The starting design was a 74-residue minibinder that laid two helices against a DUF835 domain-containing protein from an unclassified Thermococcus. The target sequence used here may be a single domain of that protein. All structures and effects on binding were computed rather than measured.

Target sequence: MREILVHYELVPVVELRGDGGNERITPGLYIVTVKNAVPLLKRFLAGRAVAIISRTPPEFFRTTLGIEKTPVIWLTSVGGKDTVHPRRLEYLTHLLVQFMRKSEAEKVIYLDGVEYLMTENGFIPVFKFLAYLKDHAVMNNTIILVPIDPKSIGEREFRLLSREFETIGDD

Starting binder sequence: MTLKEELEELEKIHHELIEILNDIAEELEEEEEDEEAQEIADIIQEKMGEATKGYFKIADLLEKLIKEEEEEEE

Computed backbone of the complex, before any changes:
């Protein structure tokens, strides 16, 4: 049995830190086009269980956001604690949907690194992955924030994403 | 055992299945020069996705039924 991998569950925990906001939007999945999406994430933290998926190691988020118990998955091909290989879309799907279903609490998921997922899996598989997550977010009182730099993907691909998913960001 | 309790148990079994399948796939992918191992890992990935979608569809339907029954008992 591999204790490092077998026991990784995304446990919903509401942290009572007072520096986040409690902004309300309709549950679902939202493309975030601003280059610094962390201030936007902070607007949704209060009263919500949080999960973070990123290409950046977990220590960054714990320091920057002042969160200590929030699950953070590091997307990397280097194995280790709290990691998921970017080719593991199906495993990531399992973890995120389970997180969304595990509690009646309001939830926010910060899903960074979608360009990396696209590089490893192709656009179509990742588009379907996001659509599936959106359906479960709607069903489970969850807001999923997906930072994407429009310049980092093709114009056609971004147009398709924007057609399916609402975009938000600071003007 | 109630339907609600059976669904909770099924969730635990599903999670264990996915964890084990992922562990096996990762072990096989570490054998980079073993073509057969890579092919099996790819199949495991595909089957994990099918199982996950099937399970959550079943879970969604059963939760809806359980909630409807609880409302009728009130």
């Amino acid at each position: 049995m591999r204790e490092i991998l077998v026991h990784y569950e995304l446990v919903p925990v509401v942290e009572l830190r007072g520096d986040g906001g409690n902004e309300r939007i309709t549950p679902g999945l939202y493309i975030v086009t601003v280059k610094n999406a962390v201030p936007l994430l902070k607007r949704f933290l209060a009263g919500r269980a949080v999960a973070i998926i990123s290409r950046t190691p977990p220590e960054f988020f714990r320091t920057t956001l002042g969160i200590e118990k929030t699950p953070v998955i590091w997307l990397t091909s280097v194995g280790g604690k709290d990691t998921v290989h970017p080719r593991r879309l199906e495993y990531l799907t399992h973890l995120l949907v389970q997180f969304m279903r595990k509690s009646e609490a309001e939830k926010v998921i910060y899903l960074d690194g979608v360009e990396y997922l696209m590089t490893e899996n192709g656009f179509i598989p990742v588009f379907k992955f996001l659509a599936y997550l959106k359906d479960h977010a709607v069903m489970n009182n969850t807001i999923i924030l997906v930072p994407i730099d429009p310049k980092s993907i093709g114009e056609r691909e971004f147009r398709l994403l924007s057609r399916e998913f609402e975009t938000i960001g600071d003007d | 055992m109630t339907l609600k309790e059976e669904l909770e148990e099924l969730e635990k079994i599903h999670h264990e299945l996915i964890e084990i399948l992922n562990d096996i796939a990762e072990e096989l992918e570490e054998e980079e020069e073993d073509e057969e191992a890579q092919e099996i890992a790819d199949i495991i990935q595909e089957k994990m996705g099918e199982a996950t979608k099937g399970y959550f569809k079943i879970a969604d339907l059963l939760e809806k039924l359980i909630k409807e029954e609880e409302e009728e008992e009130e």

On the binder's first helix, H15 hydrogen-bonded to target H94 and Q98, while I18, E19 and N22 gathered around target Y91. Farther along, E26 and E29 met R88 in a target loop. On the second helix, M48 lay against target E90 and Y91, T52 against target H94, K53 against target Y132, and F56 against target V97 and R101. Binder D60 and E63 formed salt bridges with that same R101. Each variant was built on the best design so far, the incumbent, and compared with it.

The first variant was H15F+E29Y+A59F. Binder H15 had hydrogen-bonded to target H94 and Q98, E29 had paired with target R88, and A59 had only grazed target R101. For this variant, predicted binding was far lower, and the starting design remained the incumbent. The binder could not be placed reliably on the target, so its new contacts were unknown. Replacing polar partners with bulky aromatic rings may have cost both hydrogen bonding and charge pairing, but no single substitution could be blamed.

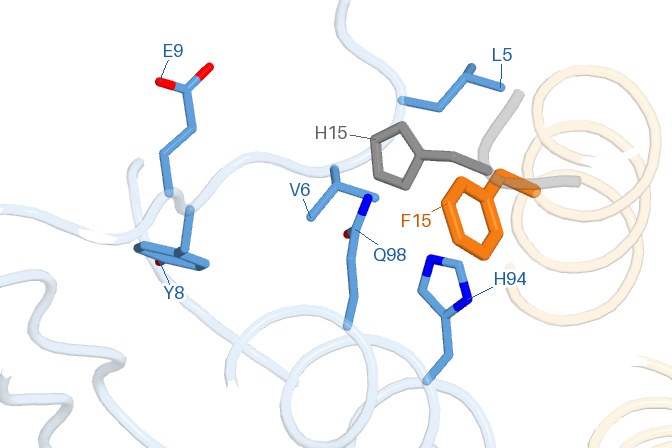
H15F near target H94 and Q98, with the old side chain in gray, the new one in orange and target residues in blue. Throughout, dashed lines are the polar contacts of just the one model drawn; the description keeps to bonds found in a majority of the models.

T52V altered a second-helix residue that rested against target H94. In summary, it was a predicted improvement, and it became the incumbent. V52 still rested against the same histidine. Valine has nearly the shape of threonine, with a methyl group in place of the hydroxyl, so it probably offered the ring a better nonpolar surface without demanding more room.

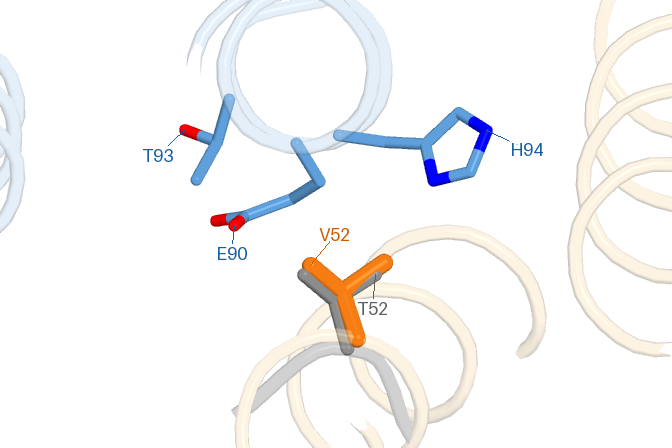
T52V beside target E90, T93 and H94.

A25T+E26V changed neighbors on the first helix. In the incumbent, A25 scarcely reached target R88, whereas E26 formed a salt bridge with it. The computed effect on binding was essentially null, and the pair was not kept. T25 and V26 each made only marginal contact with the arginine. The salt bridge from position 26 therefore appeared dispensable in this setting, although the two substitutions could have offset each other.

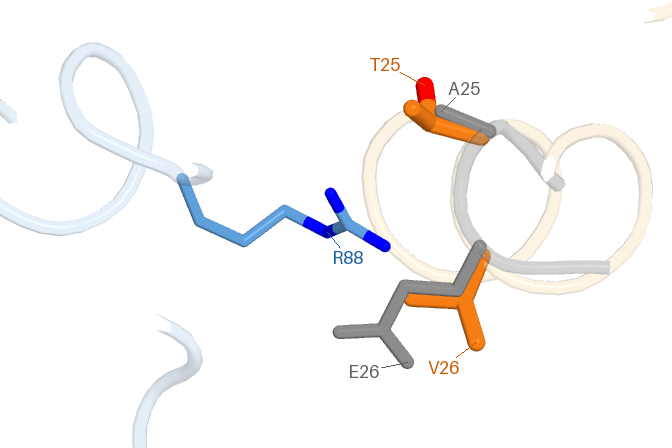
A25T+E26V beside target R88.

A25I placed a larger, wholly nonpolar side chain where alanine had scarcely reached target R88. The change seemed to help predicted binding and was carried forward. I25 now lay against the arginine, plausibly using the hydrocarbon stretch that an arginine offers in addition to its charge. Elsewhere, binder H15 gained a hydrogen bond to the backbone of target Y8, and binder Q45 gained packing and a hydrogen bond with target E90. Binder E26 lost its salt bridge to target R88. The benefit may thus have included a small resettling of the interface.

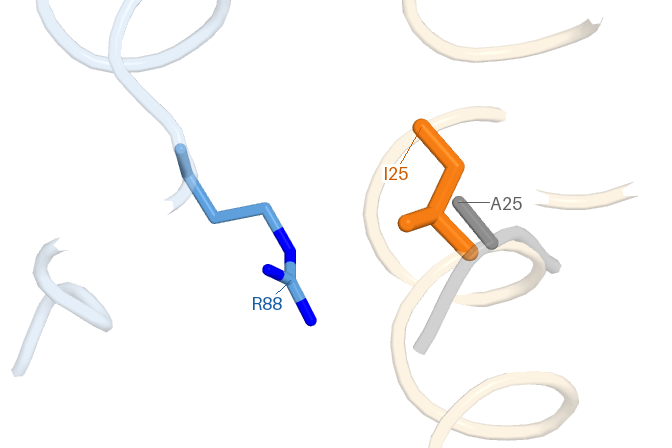
A25I beside target R88.

F56V shrank a second-helix residue whose ring lay across target V97, Q98 and R101. In a word, the prediction was worse, and F56 was retained. V56 reached only target R101, and binder H15 lost its hydrogen bond to target Q98. Valine preserved the hydrophobic character of the position but apparently lacked the length and breadth to cover this stretch of target helix.

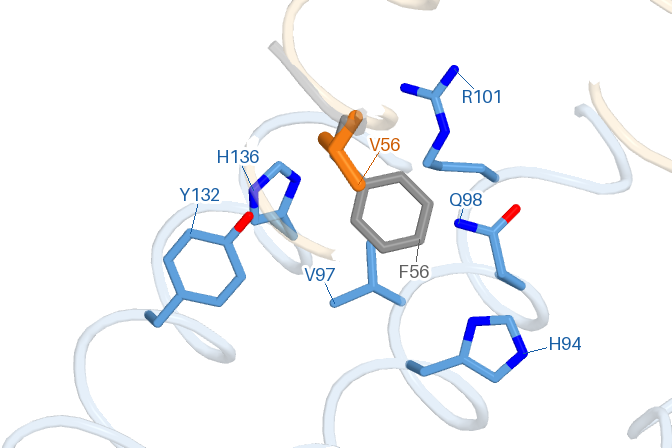
F56V among target H94, V97, Q98, R101, Y132 and H136.

E16T replaced a first-helix glutamate that just brushed target H7. For E16T, modelled binding held about steady, and the incumbent was unchanged. T16 had no persistent contact with the target, which suggested that the glutamate's glancing contact had contributed little.

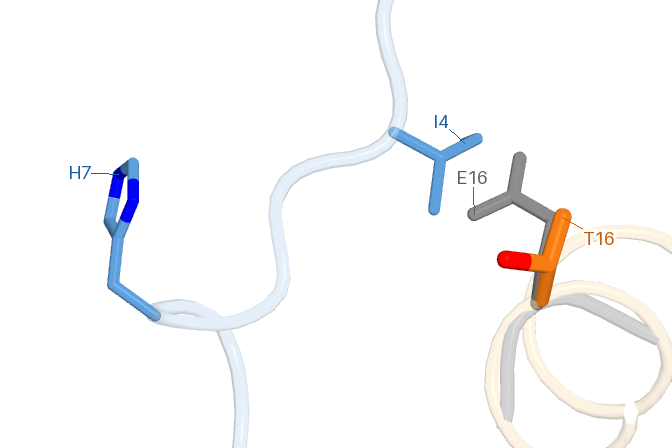
E16T with target I4 and H7.

G49K introduced a long, positive side chain on the second helix, where glycine had made only faint contact with target E90. The result amounted to a predicted setback, and glycine stayed. K49 pressed against the glutamate but formed no salt bridge with it. The lysine may have crowded a close approach between the proteins. Placing opposite charges near each other does not ensure that they can pair.

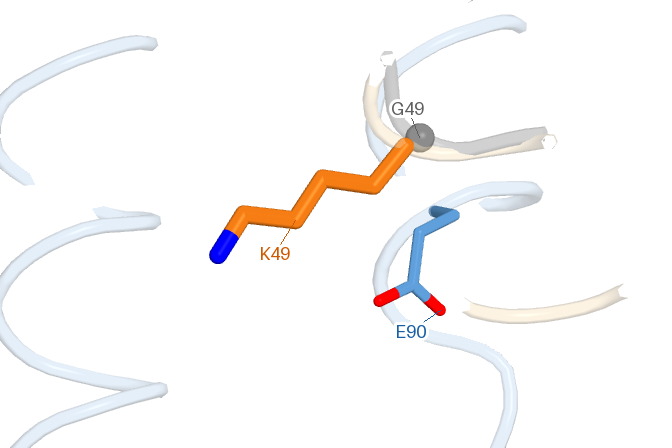
G49K beside target E90.

E26L+M48N+E63D involved both helices. Binder E26 by now only skimmed target R88, M48 lay against target E90 and Y91, and E63 formed a salt bridge with target R101. The computed effect on binding was unfavorable, and the variant was set aside. L26 contacted target H85, D63 preserved the salt bridge, and N48 kept its contact with target E90 but lost Y91. Binder Q45 also gained a hydrogen bond to target R88, and binder D60 a contact with target M139. Losing methionine's nonpolar contact with the tyrosine was a plausible cause of the decline, but M48N was not tested alone.

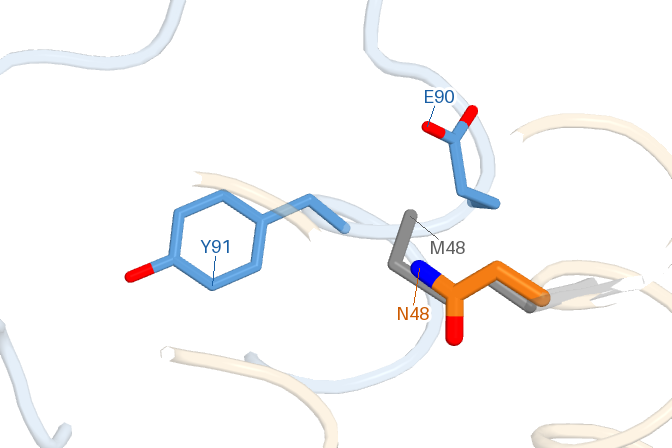
M48N beside target E90 and Y91.

E27H changed a first-helix residue that had no lasting contact with the target. The change seemed to do next to nothing to predicted binding and was not adopted. H27 likewise found no partner, as would be expected for a position outside the interface. Binder H15 lost its contact with target E9 at no evident cost.

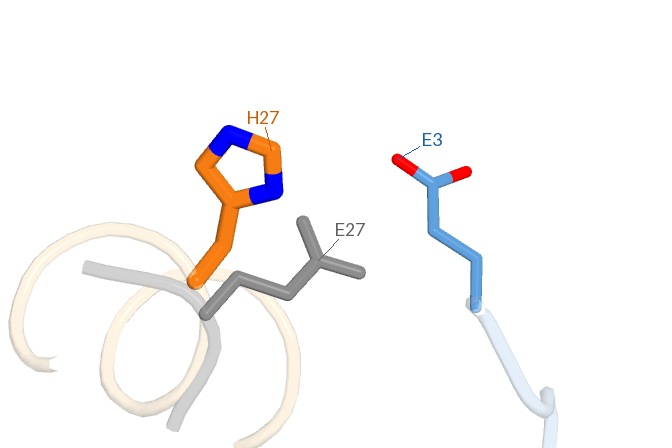
E27H with target E3.

D23Y+F56K combined a substitution at D23, which lightly touched target L5, with replacement of the ring that covered target V97, Q98 and R101. Put briefly, predicted binding was far worse, and the incumbent stood. No dependable arrangement of the complex emerged. Lysine at position 56 would have removed the aromatic surface and brought a positive charge near target R101. That explanation agreed with the result for F56V, although a contribution from D23Y could not be excluded.

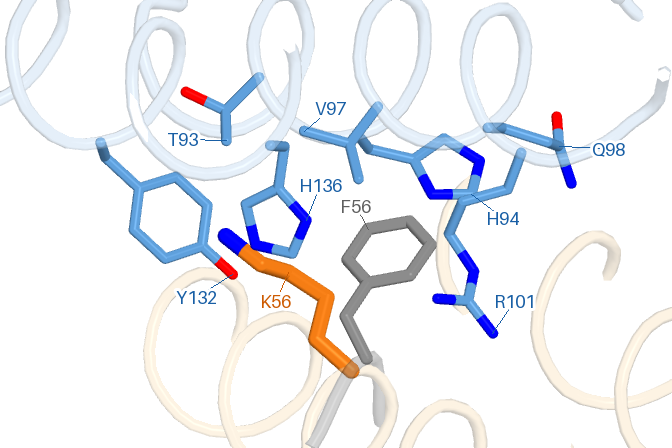
F56K, laid onto the earlier design's pose, among target residues including V97, Q98 and R101.

E26R+K53A reversed the charge of a residue at the fringe of target R88 and shortened the lysine that leaned on target Y132. For this pair, binding was predicted to be far lower, and neither substitution was kept. The binder's position was too uncertain to assign contacts. R26 might have repelled target R88, and A53 was probably too short to reach the tyrosine, but the two effects could not be separated.

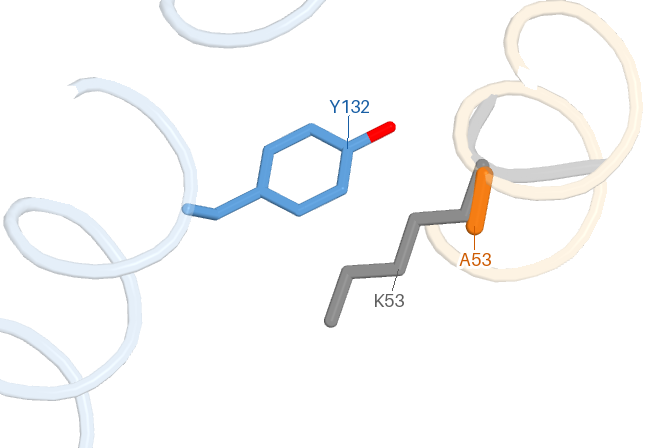
K53A, laid onto the earlier design's pose, beside target Y132.

H15N+E26D put smaller polar residues at two first-helix positions. Binder H15 had hydrogen-bonded to target H94, Q98 and the backbone of Y8, and also touched target E9, while E26 hardly met target R88. Overall, the pair was a predicted improvement and became the incumbent. N15 kept only the hydrogen bond to target Q98. D26 formed a salt bridge with target R88, and binder N22 gained a hydrogen bond to the same arginine. Better engagement of this loop may have outweighed the contacts lost at position 15, or asparagine may itself have fitted more comfortably. Neither substitution was tested alone.

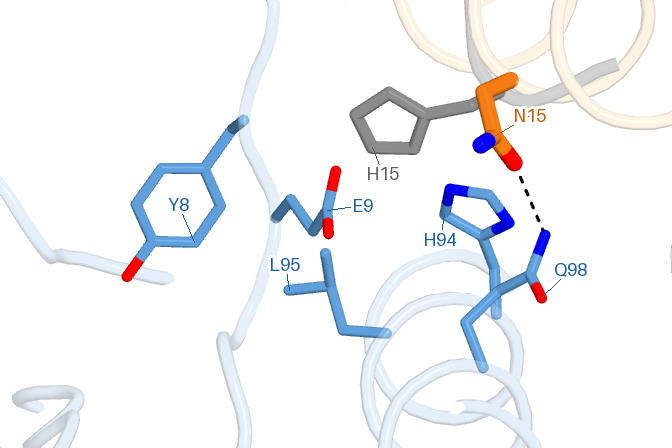
H15N among target Y8, E9, H94, L95 and Q98.

E16A+I40A+E63D replaced two residues that had no stable target contact, E16 and I40, and shortened the glutamate paired with target R101. The modelled effect on binding was favorable, and all three substitutions were carried forward. Neither alanine engaged the target, D63 maintained the salt bridge, and binder M48 gained a contact with target R88. These small differences did not clearly explain the gain. E63D had also appeared in a variant that fared worse, so its own contribution remained unresolved.

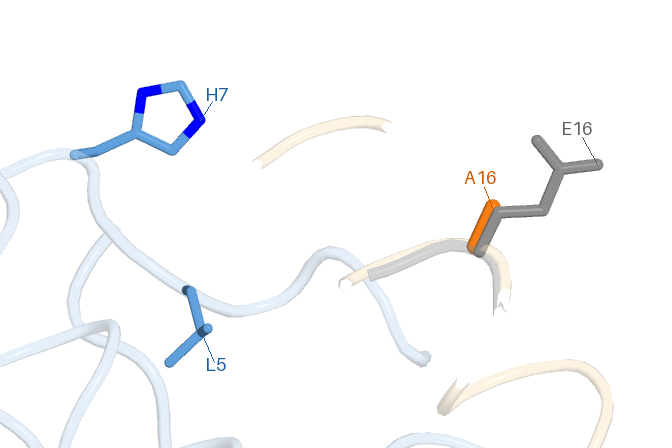
E16A with target L5 and H7.

Q45N+L65I made two conservative changes on the second helix. Binder Q45 had lain against target R88 and E90, hydrogen-bonding to E90 and to the backbone of target R87, whereas L65 had no regular partner on the target. In a word, the prediction was neutral, and the incumbent was retained. N45 kept only the hydrogen bond to target E90, and I65 stayed out of contact. The additional reach of glutamine seemed not to be essential, unless L65I compensated for its loss.

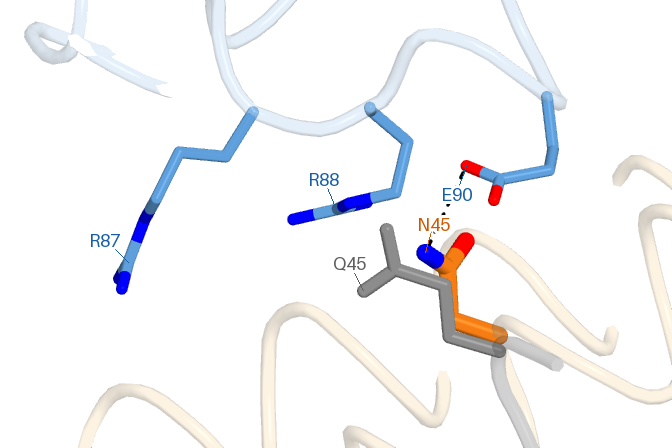
Q45N beside target R87, R88 and E90.

A59E put an acid on the second helix where alanine had only just reached target R101. The change seemed to hurt predicted binding and was discarded. E59 both lay against the arginine and formed a salt bridge with it, so the contacts alone did not explain the result. One possibility was that, with binder D60 and D63 already paired to that arginine, another carboxylate added more repulsion and desolvation cost than attraction.

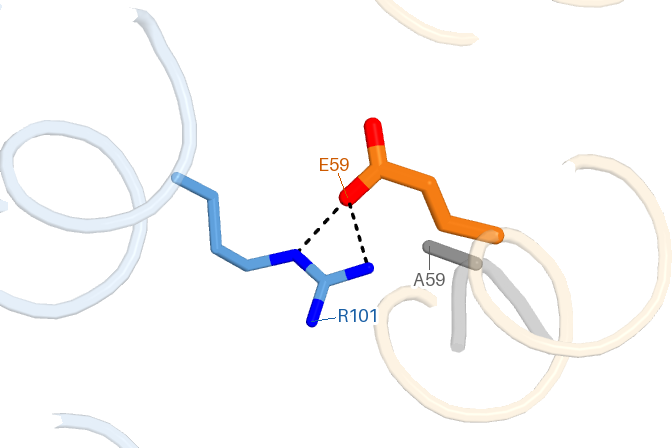
A59E beside target R101.

The best design overall was the incumbent established by E16A+I40A+E63D. Relative to the start it carried H15N+E16A+A25I+E26D+I40A+T52V+E63D. Its predicted binding was far better, and its interface was modelled with confidence.

Final binder sequence: MTLKEELEELEKIHNALIEILNDIIDELEEEEEDEEAQEAADIIQEKMGEAVKGYFKIADLLDKLIKEEEEEEE

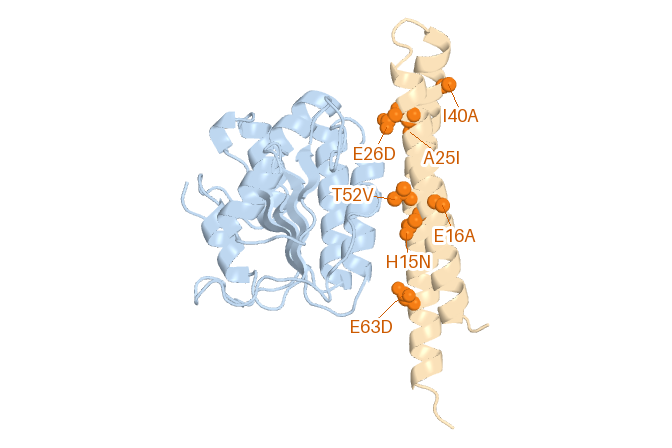
The whole final complex, with the target in pale blue, the binder in pale orange and the side chains that differ from the start as orange spheres.

The predictions favored a binder that covered the target's helical surface from Y91 to R101 with nonpolar side chains of suitable size. The clearest cases were a broad aromatic ring at binder position 56, spanning target H94, V97, Q98 and R101, and valine in preference to threonine at position 52, against target H94. Binder I18 and M48 covered target Y91, and binder K53 rested on target Y132, although their individual importance was not isolated. Polar residues bordered this surface, with binder N15 hydrogen-bonding to target Q98, E19 to target Y91, and an amide at position 45 to target E90.

The arginines at either end of the site were best served by a mixture of packing and negative charge. At target R88, the predictions favored isoleucine at binder position 25, accompanied in the best design by a hydrogen bond from N22 and salt bridges from D26 and E29. At target R101, acids at binder positions 60 and 63 appeared sufficient. The predictions argued against shrinking binder F56, putting lysine in place of G49, or adding another acid at position 59. On the less direct evidence of combined substitutions, they also disfavored aromatic residues at positions 15, 29 and 59 together, positive charges at 26 or 56 facing the target's arginines, and shorter side chains at 48 or 53.